A binder for this site on MraZ, a transcriptional regulator from Thermus thermophilus, faces a mixed surface. Aromatic and aliphatic side chains, which gain from being shielded from water, lie next to basic ones, which need either water or a polar partner.

The target sequence is: MPFGEYQYSLDDKGRVVIPAPFRDFVEDGLVLTRGMEGCLYVFPLDRWKKIEEQLVNLPLTDAEARAFVRFFYSGAHKTRMDSASRVLIPPPLRLFAGLKEGGEVVIAGAPGRLEIWSQERWWKAIEEVLAKPPAPEALKGLVG

The starting design, a three-helix minibinder of 69 residues, is: MTLIEQFFMLILDLIDVEDELGEDDEEVKAFKSLMKEALTAMGTGNESQEKLDEAKAMFNKLVERIASR

Folding the sequences together gives this model.
Amino acid sequence: MPFGEYQYSLDDKGRVVIPAPFRDFVEDGLVLTRGMEGCLYVFPLDRWKKIEEQLVNLPLTDAEARAFVRFFYSGAHKTRMDSASRVLIPPPLRLFAGLKEGGEVVIAGAPGRLEIWSQERWWKAIEEVLAKPPAPEALKGLVG
Amino acid sequence: MTLIEQFFMLILDLIDVEDELGEDDEEVKAFKSLMKEALTAMGTGNESQEKLDEAKAMFNKLVERIASR
Repeated sequence: MPFGEYQYSLDDKGRVVIPAPFRDFVEDGLVLTRGMEGCLYVFPLDRWKKIEEQLVNLPLTDAEARAFVRFFYSGAHKTRMDSASRVLIPPPLRLFAGLKEGGEVVIAGAPGRLEIWSQERWWKAIEEVLAKPPAPEALKGLVG
Repeated sequence: MTLIEQFFMLILDLIDVEDELGEDDEEVKAFKSLMKEALTAMGTGNESQEKLDEAKAMFNKLVERIASR
């Protein structure tokens, strides 16, 4: 499971270096997607295939659910690191995540994925966590 | 988070528990069944959140079981 956070810059072509600790996680290729909190998610290809299988196997009887699946898939971009361990973030995904050329980017580990954030949005998300009451009931079993 | 966002996070949770316990585990299958019920109910509003909450509770049970191994 990838963990930790690293700060890099988006270059003038829209590329970001993948931190060395995360390179093995995505060495065989990756999928960039829209994240739920205005970030980007990065899935290794084998994890992405499992996500796709779950989406196909669940009955989608609801127009909202179908619209979400379209939103999620329409933003998906399959790619790989280049020889300098950089990933090109396509313009639509940069716009979605508020990423600007030359701007600061946070790359963070999460269970089963990486997340790419603008620095501004990352710190807003952290501030919201620090201001919240104790962890939701769903997390009680994990922290014991 | 919206109902559909909560459901997507449960998909990620399902993949994690399937990796730990296997797809054929009876409680993992029960979790998957609750997720299908939640998805079916998501056009209705109040019942959708209740079904999502049931699925989240099953996930918590699975997490406790994994942590106790």

All structures here are predictions, and each verdict on binding is calculated from them rather than measured.

At the start, the binder's first helix lays Ile4, Phe7, Phe8 and Leu12 against a nonpolar patch that includes target Met36, Phe43, Ile51, Leu58, Phe68 and Phe72. Farther along, binder Asp16 and Asp19 pair with target Arg47 and Lys50. Each variant mutates the best binder so far, called the baseline, and is compared with it.

Variant 1 changes glutamate 64 to glutamine and scores level with the baseline. This third-helix position has no steady partner until glutamine meets target Gly144. The binder shifts, gaining some first-helix contacts and losing others, and the mutation is not kept.

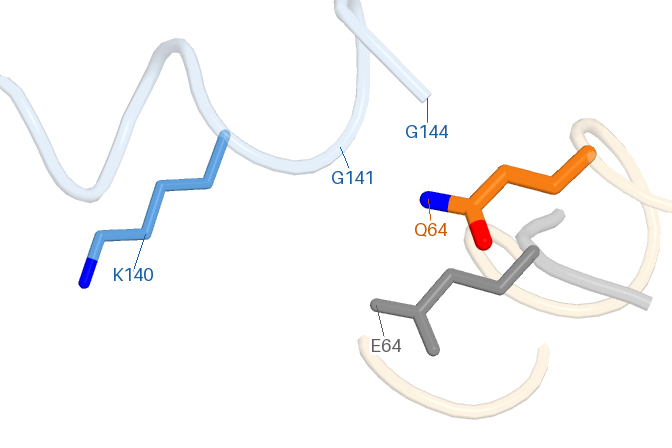
Glutamate 64 (gray) to glutamine (orange), with target Lys140, Gly141 and Gly144 in blue. Here and below, any dashes link polar atoms that lie close in one sampled model; the description keeps to bonds found in a majority of the models.

Variant 2, asparagine 60 to lysine, leaves predicted binding about the same. Lysine reaches from the third helix to target Ala138, where asparagine has no lasting contact, but binder Glu18 loses its hydrogen bond to target Gln54. A new contact need not bring a net gain, and the baseline stands.

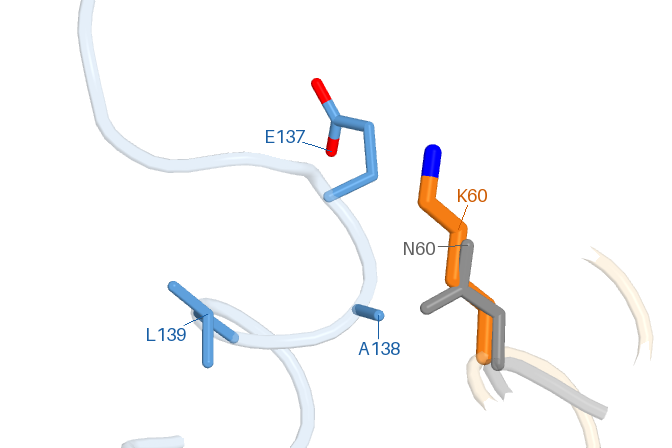
Asparagine 60 to lysine, with target Glu137, Ala138 and Leu139.

Variant 3 combines isoleucine 4 to valine, lysine 32 to tyrosine and lysine 36 to serine, and is predicted to weaken binding. In the baseline, Ile4 rests on target Phe68, while the second-helix lysines only graze the target. The variant cannot be placed reliably. Trimming Ile4 may cost nonpolar packing, but the three effects cannot be separated.

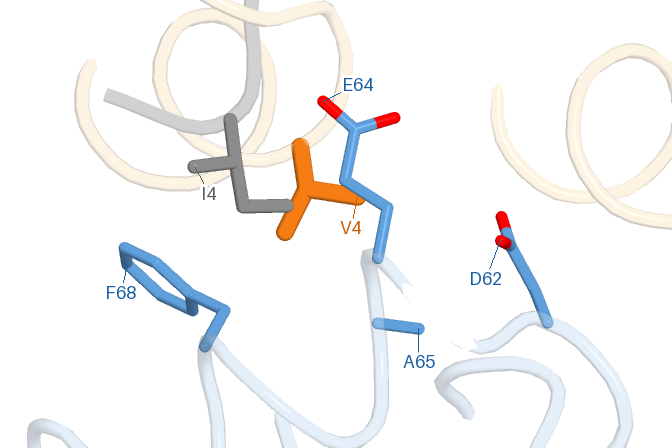
Isoleucine 4 to valine, with target Asp62, Glu64, Ala65 and Phe68.

Variant 4, glutamate 5 to glutamine, is computed to be neutral. Both side chains lie against target Met36, and the amide adds a hydrogen bond to its backbone. Such a bond may merely replace one to water. Glutamate stays.

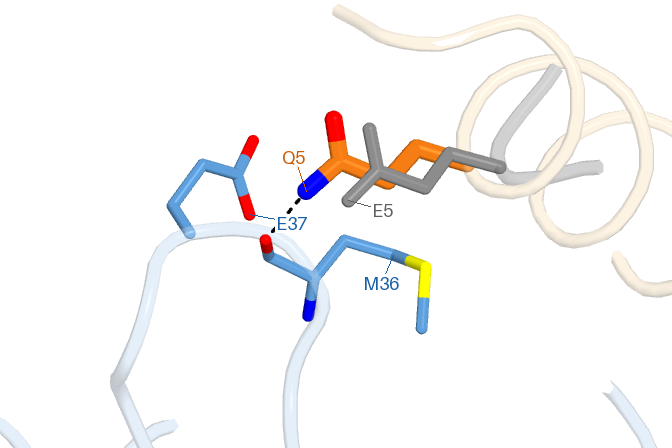
Glutamate 5 to glutamine, beside target Met36 and Glu37.

Variant 5 changes isoleucine 15 to leucine and scores slightly above the baseline. Isoleucine touches target Lys50, Ile51 and Gln54, whereas leucine exchanges Gln54 for Arg47. The binder shifts, its Asp19 gaining a salt bridge to target Arg47 as its Glu18 loses the bond to target Gln54. Moving the branch one carbon outward may fit the aliphatic stems of the basic residues a little better. Leu15 is carried forward.

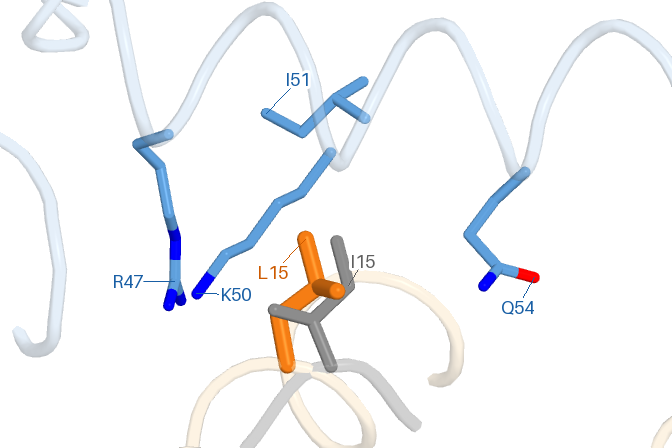
Isoleucine 15 to leucine, with target Arg47, Lys50, Ile51 and Gln54.

Variant 6, with leucine 15 to isoleucine, leucine 39 to isoleucine and serine 48 to threonine, is disfavored by the calculation. Position 15 keeps its partners, and position 48 has none before or after. On the second helix, Leu39 lies against target Pro59, but isoleucine only brushes target Asn57. That loss may add to the small cost of undoing the previous mutation.

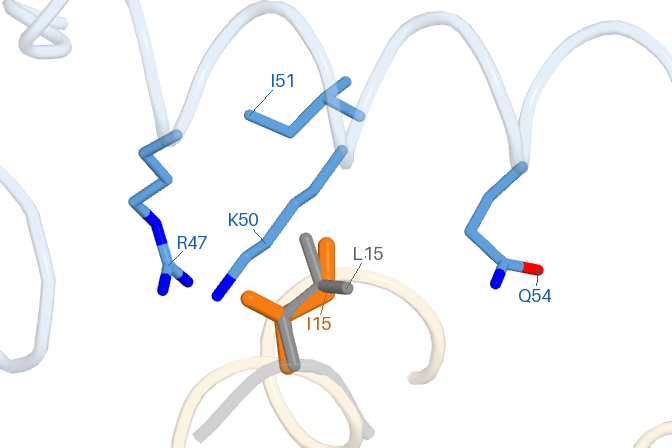
Leucine 15 to isoleucine, with target Arg47, Lys50, Ile51 and Gln54.

Variant 7 brings together glutamate 5 to leucine, phenylalanine 8 to serine and leucine 39 to threonine, and scores far below the baseline. The original residues cover target Met36, Pro59, Phe68 and Phe72, and no dependable complex emerges without them. Swapping the central ring of Phe8 for a small hydroxyl side chain is a plausible cause, although it is not tested alone.

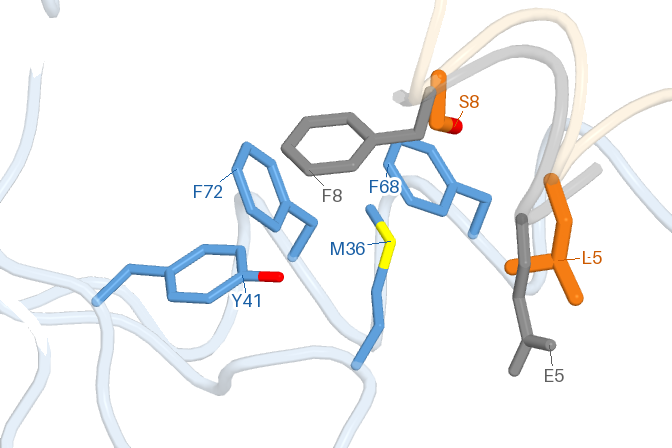
Phenylalanine 8 to serine and glutamate 5 to leucine, with target Met36, Tyr41, Phe68 and Phe72.

Variant 8, aspartate 19 to glutamate, makes little computed difference and is set aside. Aspartate forms salt bridges with target Arg47 and Lys50, while the longer glutamate scarcely meets Arg47. The binder moves and finds new packing on target Gln54, Leu55 and Arg113, which may compensate.

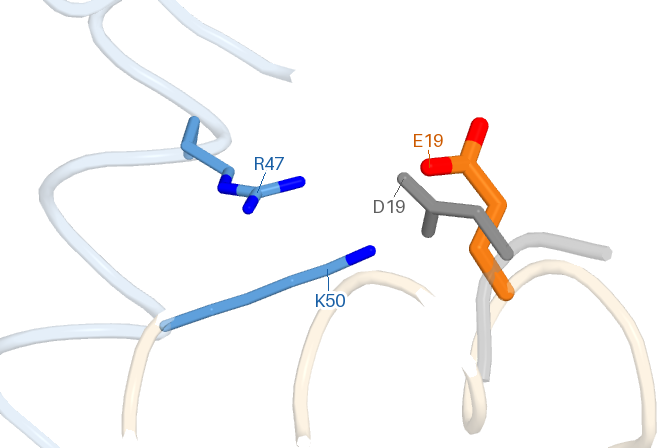
Aspartate 19 to glutamate, with target Arg47 and Lys50.

Variant 9 changes glutamate 47 to aspartate and is expected neither to help nor to hurt. Neither acid engages the target from this binder loop. Elsewhere, binder Asp19 trades its bridge to target Lys50 for contact with target Met1. The baseline is unchanged.

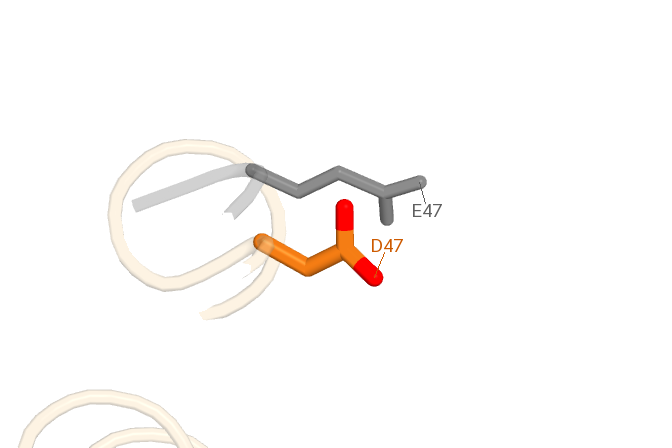
Glutamate 47 to aspartate, with no target residue near enough to draw.

Variant 10, glutamate 64 to alanine, scores about the same as the baseline and is not adopted. Glutamate skims target Leu142, Val143 and Gly144, and alanine has no steady contact. Together with variant 1, this suggests that the side chain contributes little.

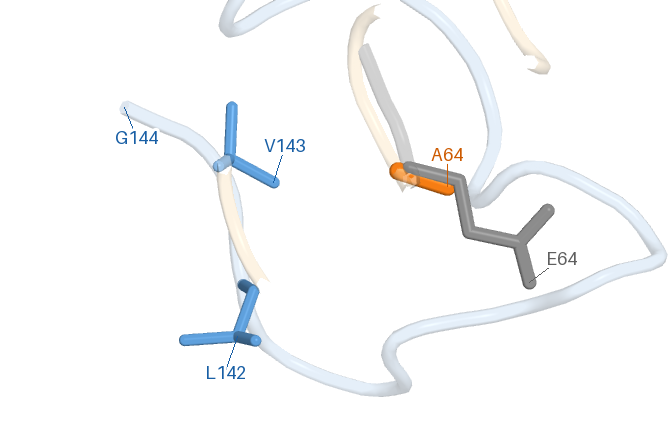
Glutamate 64 to alanine, near target Leu142, Val143 and Gly144.

Variant 11, leucine 12 to isoleucine, is computed to be unfavorable. Leucine sits against target Phe43 and Ile51, and its backbone hydrogen-bonds to target Arg47. Isoleucine retains only Phe43, and binder Asp19 also loses its bridge to Arg47. Since the isomers are similarly hydrophobic, shape is the likely cause: branching next to the backbone seems to fill this space less well.

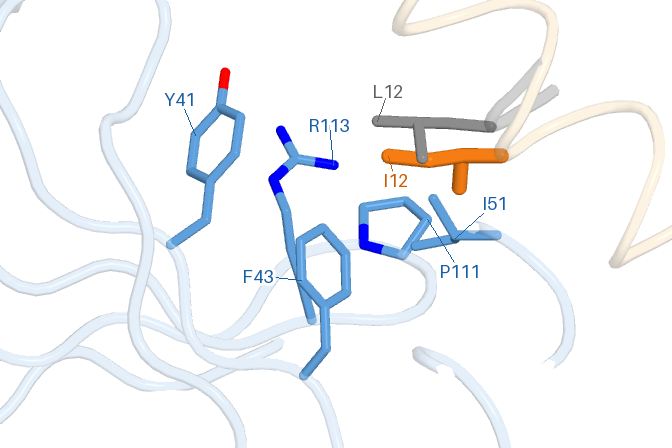
Leucine 12 to isoleucine, among target Tyr41, Phe43, Ile51, Pro111 and Arg113.

Variant 12 combines methionine 9 to glutamine, aspartate 19 to glutamine and lysine 32 to arginine, and is expected to hurt binding. Position 9 lets go of target Met36, and neutral Gln19 cannot keep the salt bridges to target Arg47 and Lys50. Arg32 adds only a glancing contact with target Gln54. The lost packing, the lost charge or both could be responsible.

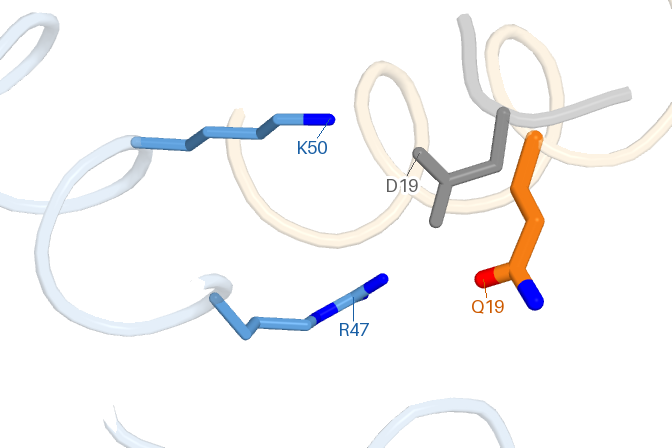
Aspartate 19 to glutamine, with target Arg47 and Lys50.

Variant 13 changes leucine 15 to serine and is predicted to weaken binding. Leucine spans target Arg47, Lys50 and Ile51, but with serine the binder's placement becomes uncertain. Despite its charged neighbors, this position appears to need nonpolar bulk, probably because arginine and lysine offer hydrocarbon chains beneath their charged tips.

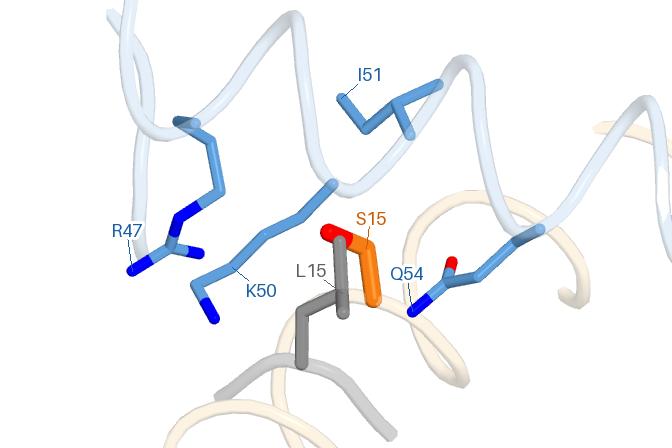
Leucine 15 to serine, with target Arg47, Lys50, Ile51 and Gln54.

Variant 14, phenylalanine 8 to tryptophan, scores below the baseline. The indole keeps target Met36, Phe68 and Phe72 and extends to Phe43, Ile51 and Leu55. However, binder Leu15 loses target Ile51, and binder Asp19 loses its bridge to target Lys50. The larger ring may win its contacts at the expense of the fit farther along the helix.

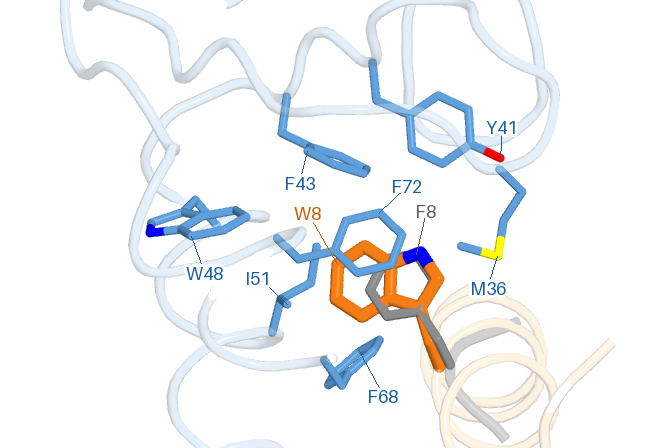
Phenylalanine 8 to tryptophan, among target Met36, Phe43, Ile51, Phe68 and Phe72.

Variant 15, phenylalanine 8 to valine, is disfavored by the calculation. Valine still touches target Met36, Phe68 and Phe72, so the partners alone do not explain the result. It presumably fills less of the space between them, which would put phenylalanine near the preferred size.

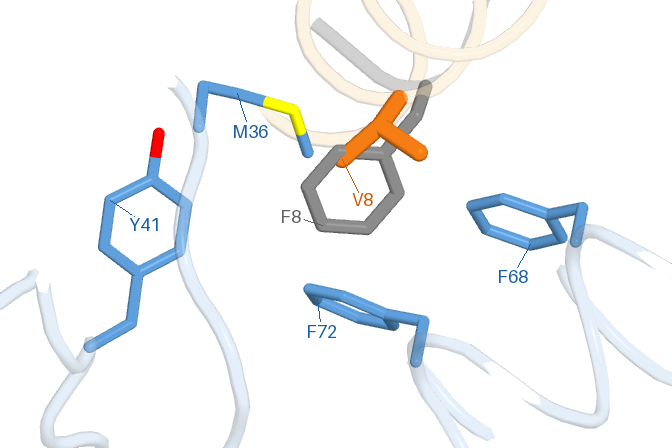
Phenylalanine 8 to valine, among target Met36, Tyr41, Phe68 and Phe72.

Variant 16 changes phenylalanine 7 to tryptophan and is predicted to strengthen binding greatly. Phenylalanine rests on target Leu58, while tryptophan covers both Leu58 and Gln54, and binder Ile4 now reaches Leu58 too. Unlike position 8, this position seems to have room for a broad ring without displacing other contacts. Trp7 joins the baseline.

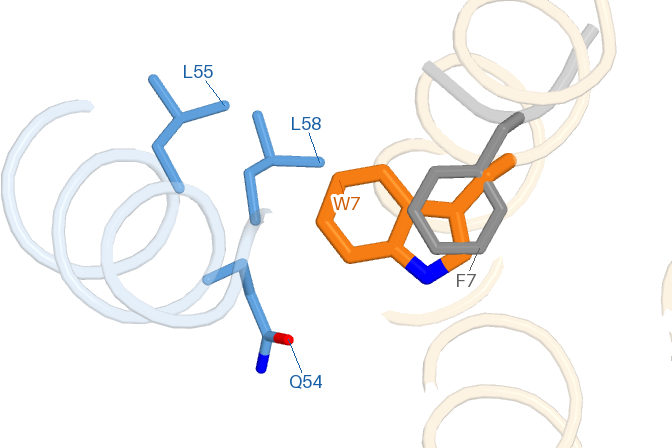
Phenylalanine 7 to tryptophan, with target Gln54, Leu55 and Leu58.

Variant 17, with aspartate 16 to asparagine, lysine 32 to glutamate and methionine 42 to isoleucine, is computed to be favorable. Asp16 forms a salt bridge with target Arg47 and leans on target Pro111. Asparagine keeps that packing and hydrogen-bonds to both Arg47 and the Pro111 backbone, as an amide can donate as well as accept. Positions 32 and 42, previously without steady partners, lightly touch target Gln54 and Asp62, respectively. Asn16 shows the clearest change in contacts, but the credit belongs to the set, and all three mutations are carried forward.

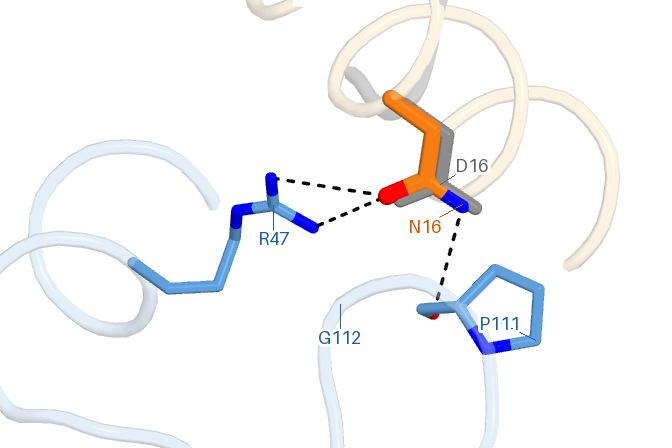
Aspartate 16 to asparagine, with target Arg47, Pro111 and Gly112.

Variant 18, asparagine 46 to glutamine, scores level with the baseline. Neither amide makes a lasting target contact from this binder loop, so the extra methylene probably has nothing to act on. Asparagine stays.

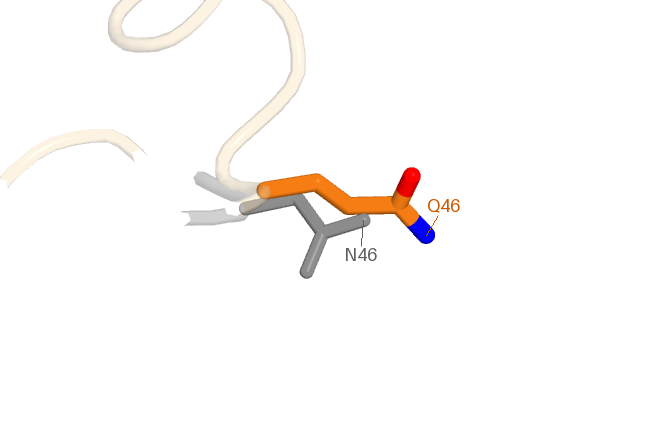
Asparagine 46 to glutamine, with no target residue near enough to draw.

Variant 19 changes glutamate 5 to isoleucine and leaves predicted binding essentially unchanged. Either residue lies against target Met36, and new hydrogen bonds from binder Thr2, Leu3 and Ile4 to target Glu64 bring no evident benefit. The mutation is not kept.

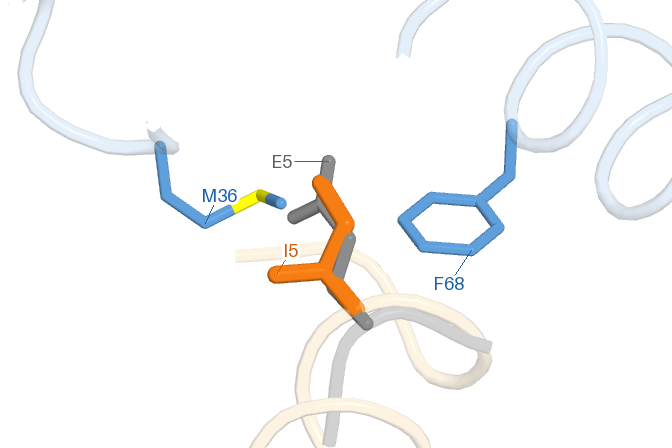
Glutamate 5 to isoleucine, beside target Met36 and Phe68.

The best design overall is variant 17, which carries Trp7, Leu15, Asn16, Glu32 and Ile42. It scores far above the starting design, and its interface is predicted with confidence.

Its sequence is: MTLIEQWFMLILDLLNVEDELGEDDEEVKAFESLMKEALTAIGTGNESQEKLDEAKAMFNKLVERIASR

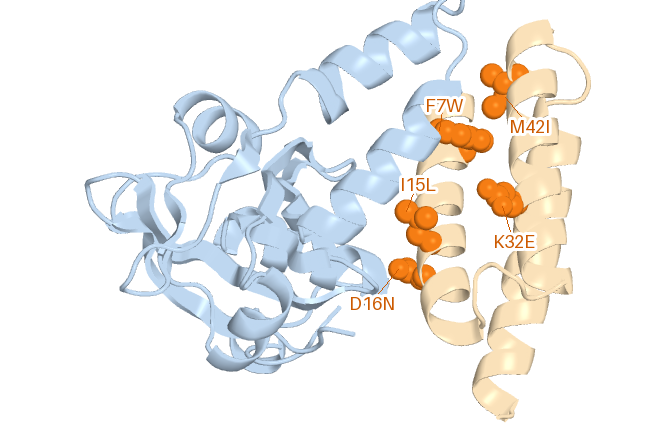
The final complex, with the target pale blue, the binder pale orange and the side chains that differ from the start as orange spheres.

The predictions favor a binder whose first helix presents a closely fitted nonpolar face. Tryptophan at position 7 gives the largest computed gain and lies on target Leu58, although its contact with target Gln54 does not persist in the final model. Phenylalanine is preferred at position 8, against target Met36, Phe68 and Phe72, and leucine at positions 12 and 15, around target Ile51. Binder Ile4 and Leu39 extend this face, but their importance is less certain because they are mutated only in combinations.

At the basic edge of the site, the calculation favors a design with an amide at binder position 16, linking target Arg47 and Pro111, and an acid at position 19, near target Arg47 and Lys50. Binder position 5 accepts acidic, amide and aliphatic side chains alike, and the mutations tried at 46, 47, 60 and 64 matter little. The predictions argue against shrinking or enlarging Phe8, placing isoleucine at 12 or putting a small polar residue at 15.